# Side-chain replacements in a minibinder against an ESAT-6-like protein

The target is an ESAT-6-like protein from Nocardiaceae.

Target sequence: MASYRVDTDQILALVAKARLIGQQIEQRIADVEHEVADLHIEWQGSAAEAHRAKHDTWQREMQDMKSALADLETAARAARARYLANVEHNKGMWP

Starting binder sequence: MSEALRRILARFRAAAESGDLSALASILREVTRHLPDEPDDPDEVFELLADALDFLYDFEVSRS

A model of the two together, with the target as the first chain:
Amino acid sequence: MASYRVDTDQILALVAKARLIGQQIEQRIADVEHEVADLHIEWQGSAAEAHRAKHDTWQREMQDMKSALADLETAARAARARYLANVEHNKGMWP
Amino acid sequence: MSEALRRILARFRAAAESGDLSALASILREVTRHLPDEPDDPDEVFELLADALDFLYDFEVSRS
Repeated sequence: MASYRVDTDQILALVAKARLIGQQIEQRIADVEHEVADLHIEWQGSAAEAHRAKHDTWQREMQDMKSALADLETAARAARARYLANVEHNKGMWP
Repeated sequence: MSEALRRILARFRAAAESGDLSALASILREVTRHLPDEPDDPDEVFELLADALDFLYDFEVSRS
């Protein structure tokens, strides 16, 4: 089996999966924000600050993951376009 | 699969098992940065990415 042949439809499936995961991350962030609001007990002191800091860190990390997935989507689309151009180039050499 | 790609997948799995979201994002960016420059076995790179995304999907979506 020649594993060097790129399946450009598989690249589209990868892009769709990355986009789906990004959407699920966004939904997860919203769900957690809702749960925090529902369970939030107005309190003062270091316990409340520690909880808020953990939430802020988690939210920032989830947003970073979403951004990394968007960058992957962009790079995969660019790679697909390049591979398609290579296929068309090889066909163009004959006709 | 190349040795470098196997190491990346192992790092990704370890980060996911430990819940290290920052490491997961960093590893995804590392792979993304090199994706256009992987000319020898692009199918293997995309297969690795598909496996990693399937794993991430199970980690993030199936957790409540």

All structures and binding effects described here are computational predictions, not measurements.

## P36R

Binder P36, in helix 2, only grazes target R82. On its own, P36R appears to favor predicted binding, and the variant becomes the parent sequence, the base for further replacements. R36 makes little contact itself, but binder E38 gains a salt bridge to target R82. Removing proline may let the neighboring backbone settle differently.

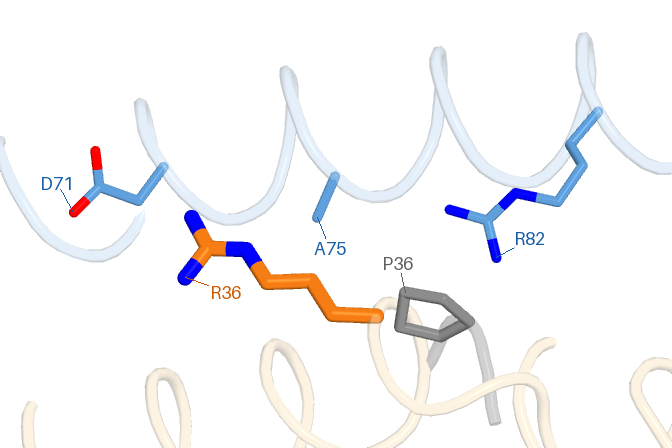
P36R beside target D71, A75 and R82, with the old side chain gray, the new one orange and target residues blue. Each close-up shows one of several predicted models, with close polar atoms joined by dashes; the text follows the consensus of the predictions, so the two can differ.

## L53Y

Binder L53, in helix 3, rests against target L14, K17, A18 and I21. When L53Y enters the parent sequence, predicted binding is greatly weakened, so leucine stays. Tyrosine keeps those partners and also reaches target L69 and L72, but its bulk and hydroxyl probably suit this largely nonpolar site poorly.

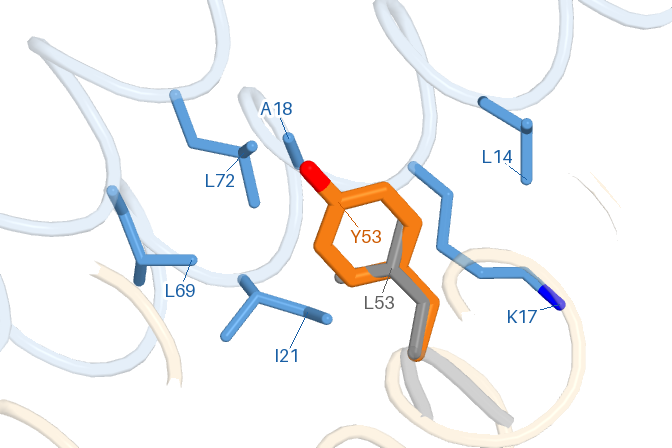
L53Y among target L14, K17, A18, I21, L69 and L72.

## S22E/L49F

Binder S22 has no stable target contact, while L49 touches target L14 and L72. The S22E/L49F variant is predicted to bind about as strongly as the parent sequence and is not kept. F49 adds contacts with target A18 and A76, whereas E22 lies near the like-charged target E61. The effects may cancel, or both may be small.

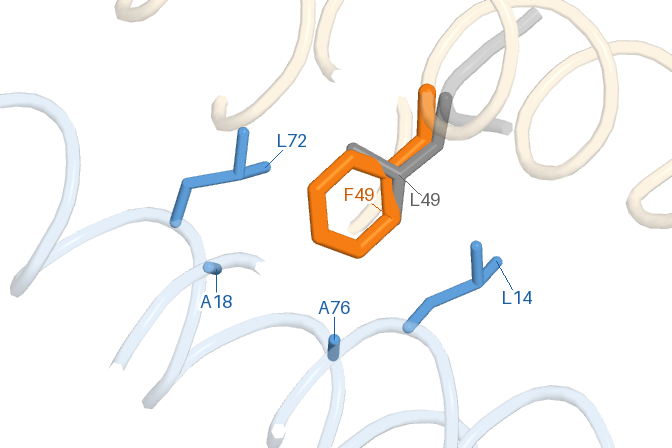
L49F with target L14, A18, L72 and A76.

## D43E

Binder D43 touches target Y4, R5 and V6 and hydrogen-bonds to the R5 backbone. After D43E, the binder is expected to bind as before, and the parent sequence stands. Glutamate holds no stable contact, suggesting that the aspartate's interactions contribute little.

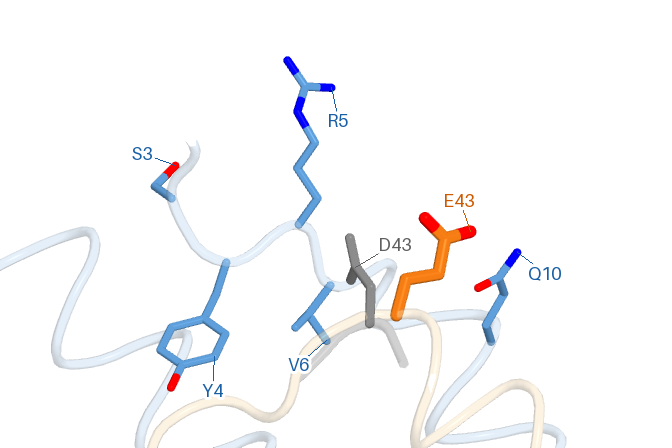
D43E near target Y4, R5 and V6.

## F46V

Binder F46, in helix 3, lies against target V6, I11 and L14. Taken alone, F46V appears to favor computed binding and is carried forward. Valine meets target D7, Q10 and I11, while binder V31 and T32 gain interactions with target L72, and the binder's D40 backbone hydrogen-bonds to target Y83. The smaller side chain may let the helices seat more closely.

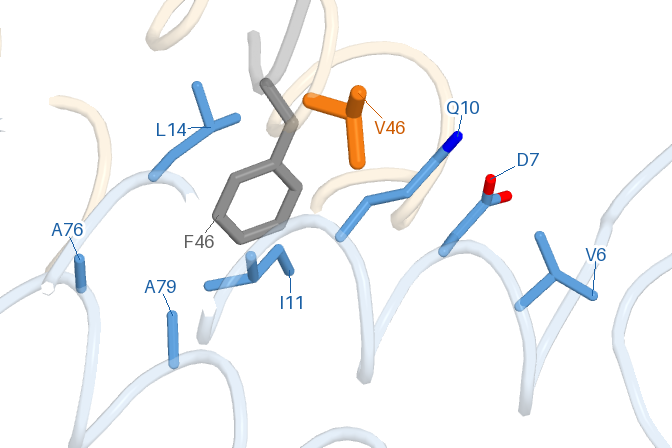
F46V with target V6, D7, Q10, I11 and L14.

## L24M/T32Y

Binder L24 touches target M65, and binder T32 touches target D71 and L72, hydrogen-bonding to the latter's backbone. When L24M/T32Y is introduced, modelled binding falls sharply, and the pair is dropped. M24 still meets M65, and Y32 hydrogen-bonds to D71, but binder L21 loses contact with M65. Crowding is plausible, though neither replacement is tested alone.

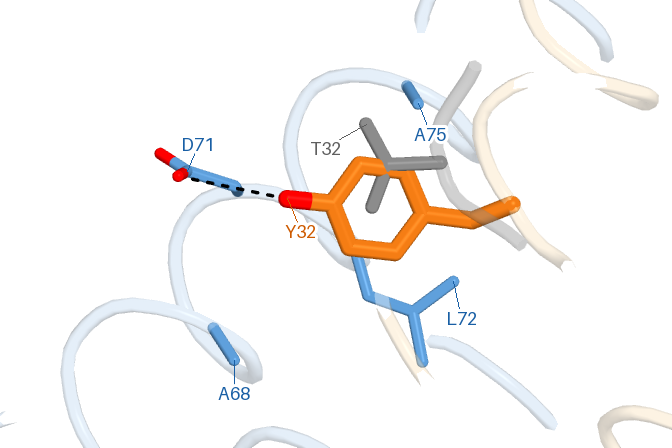
T32Y with target A68, D71, L72 and A75.

## L21F

Binder L21, in helix 2, sits against target E61, M62 and M65. The L21F variant is predicted to engage the target less strongly than the parent sequence and is set aside. The ring keeps the same partners, but binder V31, T32 and D40 lose the interactions gained with F46V. The added bulk may shift the binder, at a cost that new polar contacts from binder R29 do not offset.

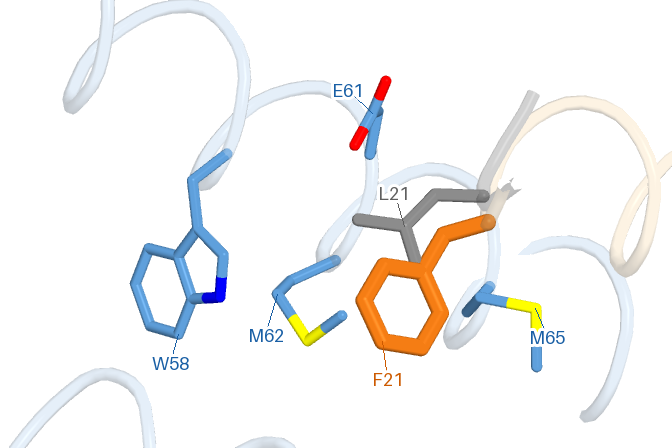
L21F with target W58, E61, M62 and M65.

## L28F

Binder L28, midway along helix 2, contacts target A68 and L69. After L28F, the binder is expected to bind far more loosely, so leucine is retained. Phenylalanine touches target M65, L69 and L72, while binder L21 loses M65 and binder V31 loses L72. The ring seems to displace its neighbors from the target.

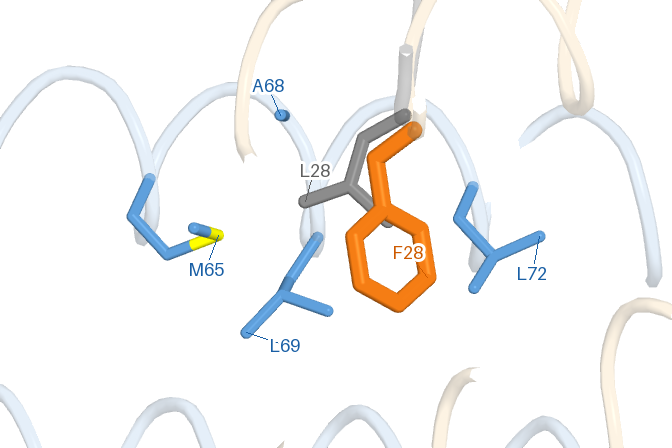
L28F with target M65, A68, L69 and L72.

## L53Q

Binder L53 contacts target L14, K17, A18 and I21. By itself, L53Q appears to strongly disfavor predicted binding and is discarded. Of these partners, glutamine keeps only I21, probably because a polar amide cannot substitute for leucine's hydrophobic packing.

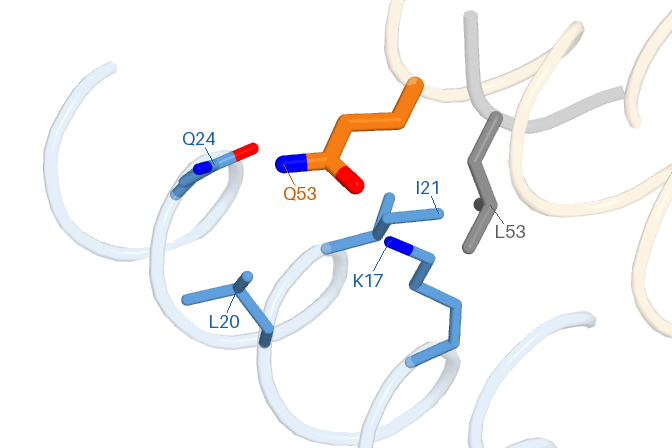
L53Q with target K17, L20, I21 and Q24, the old binder overlaid on the new pose.

## S22R/A25T

In helix 2, binder S22 lightly brushes target E61, and binder A25 contacts target D64 and M65. When S22R/A25T is introduced, predicted binding improves, and both replacements join the parent sequence. R22 forms a salt bridge with E61, and T25 keeps alanine's partners while adding a hydrogen bond to the M65 backbone. Either or both could account for the gain, which comes despite a lost salt bridge between binder R29 and target D64.

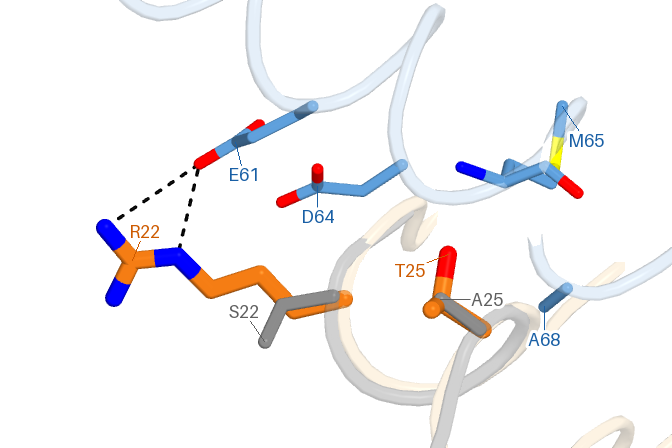
S22R/A25T with target E61, D64, M65 and A68.

## T32R/P42F

Binder T32 touches target D71 and L72, and binder P42, early in helix 3, touches target Y4, D7 and Y83. The T32R/P42F variant is computed to bind less strongly than the parent sequence and is not adopted. R32 adds target A75, while F42 meets target I11, A79 and Y83. Binder V45 loses I11 and Y83, so the ring may intrude on its site, although R32 could also contribute.

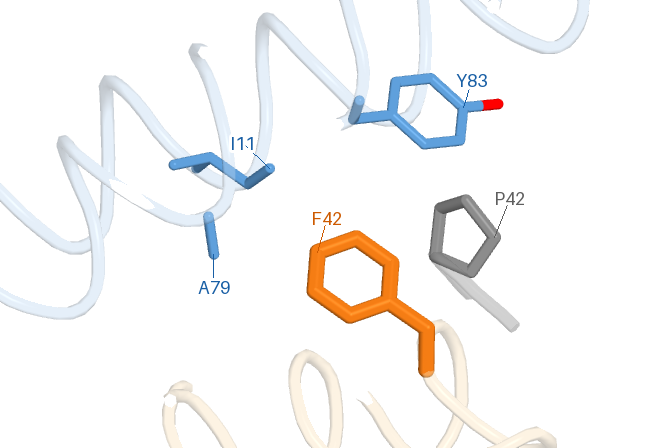
P42F with target I11, A79 and Y83, the old binder overlaid on the new pose.

## D54Y

Binder D54, in helix 3, forms a salt bridge with target K17. After D54Y, predicted binding remains about the same, and aspartate stays. Tyrosine finds no lasting target contact. The bridge therefore seems dispensable, or new contacts from binder D43 and L49 compensate.

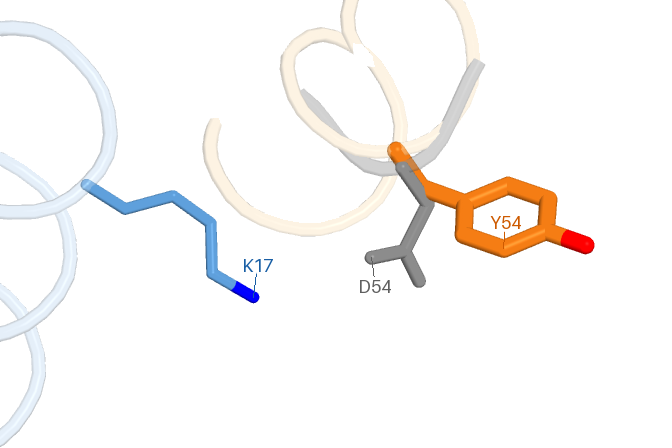
D54Y beside target K17.

## E60K

Binder E60, late in helix 3, touches target Q24 and I25 and holds target R28 through a salt bridge and a backbone hydrogen bond. In isolation, E60K appears to disfavor modelled binding and is rejected. Lysine makes no stable target contact, consistent with repulsion from the positively charged arginine.

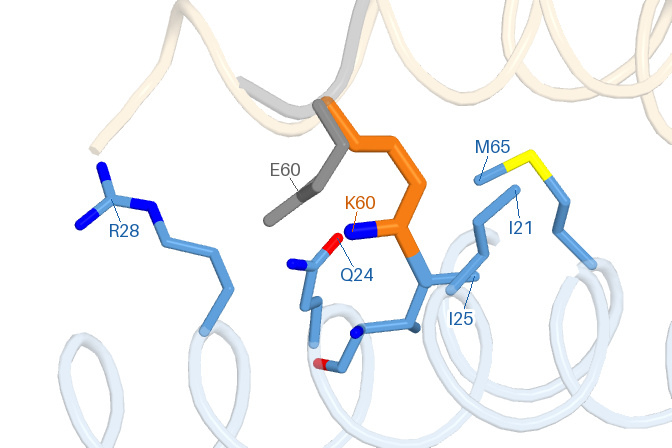
E60K with target Q24, I25 and R28.

## R36L

Binder R36 makes only glancing contact with target D71, A75 and R82. When R36L is introduced, predicted binding is essentially unchanged, and arginine remains. Leucine rests on target A75. Since such different side chains perform alike, the earlier gain probably owes more to losing proline than to adding charge.

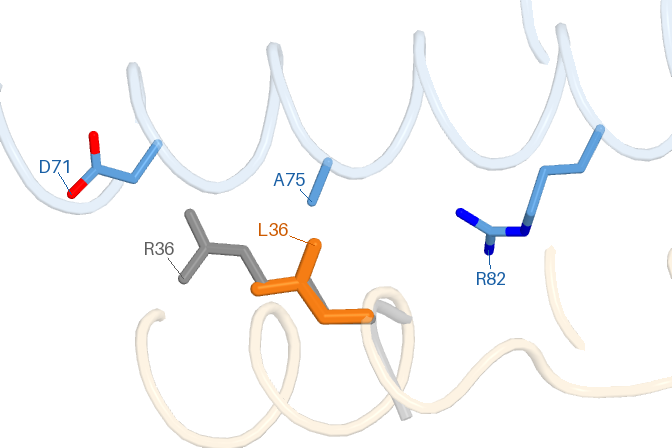
R36L with target D71, A75 and R82.

## R11D/L21F

Binder R11, in helix 1, has no persistent target contact, while L21 meets target E61, M62 and M65. The R11D/L21F variant is predicted to bind much less strongly than the parent sequence and is dropped. D11 also stays off the target, and F21 adds target W58. These contacts do not explain why the loss exceeds that of L21F alone. The charge reversal or the changed parent sequence may matter.

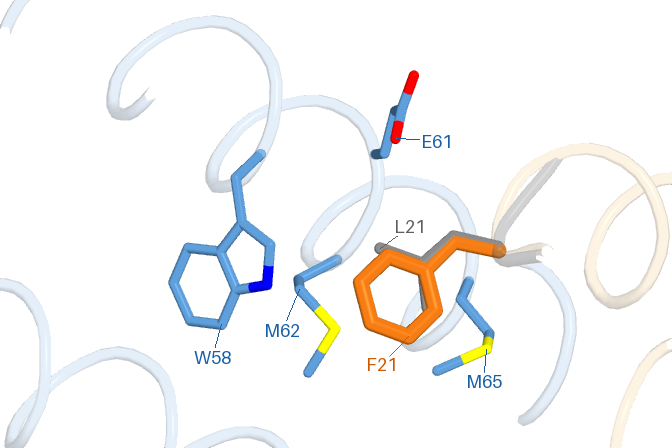
L21F among target W58, E61, M62 and M65.

## L49N

Binder L49, in helix 3, spans target L14 and L72. After L49N, the binder is expected to bind more loosely, so leucine is kept. Asparagine retains only L14, and binder V31 also loses target L72. A shorter, polar side chain probably leaves this hydrophobic cluster poorly filled.

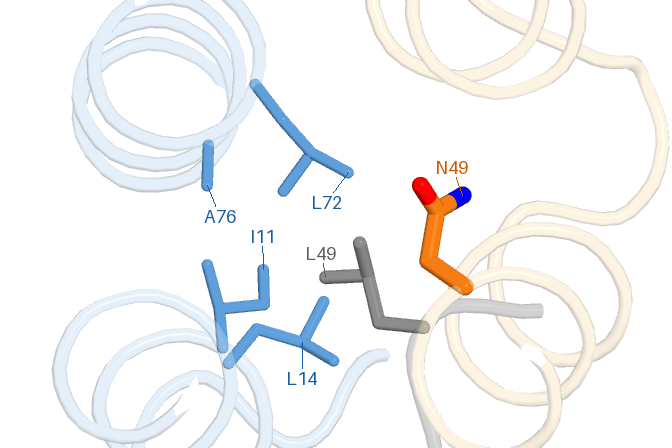
L49N with target I11, L14, L72 and A76.

## L53I/F59Y

Binder L53 contacts target L14, K17, A18 and I21, while binder F59 scarcely reaches target M65. As a pair, L53I/F59Y appears to disfavor predicted binding and is not carried forward. Isoleucine loses I21, and tyrosine has no stable target contact. The β-branched isoleucine may fit less well than leucine, but the two effects are not separated.

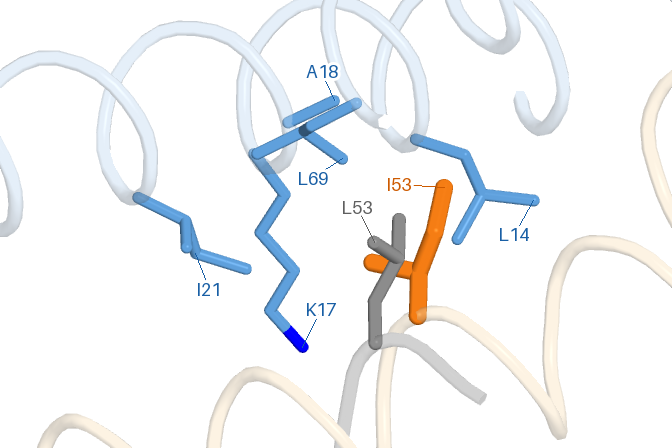
L53I with target L14, K17, A18, I21 and L69.

## S22R/A25T/P36R/F46V

The best design carries these four replacements. It is predicted to bind far better than the starting binder, and its interface is modelled with confidence.

Final binder sequence: MSEALRRILARFRAAAESGDLRALTSILREVTRHLRDEPDDPDEVVELLADALDFLYDFEVSRS

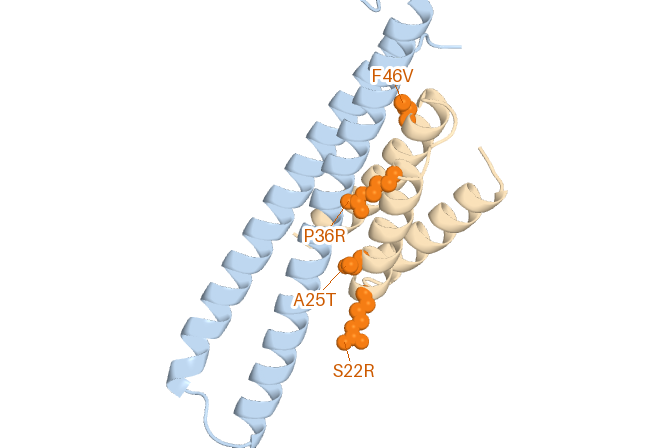
The final complex, with the target pale blue, the binder pale orange and side chains that differ from the start as orange spheres.

The predictions favor an aliphatic face on binder helices 2 and 3, covering target L14, I21, M65, L69 and L72. Leucine is preferred at binder positions 21, 28 and 53, a hydrophobic residue at 49, and valine over phenylalanine at 46. Around this core, they favor binder E60 opposite target R28, the binder pair R22 and T25 beside target E61 and M65, and arginine or leucine over proline at binder position 36. The polar contacts of binder D43 and D54 appear optional.

On the binder, the predictions argue against aromatic rings at 21, 28 and 53, polar amides at 49 and 53, and lysine at 60. Large residues at 32 and 42 are also suspect, though that evidence comes only from paired replacements.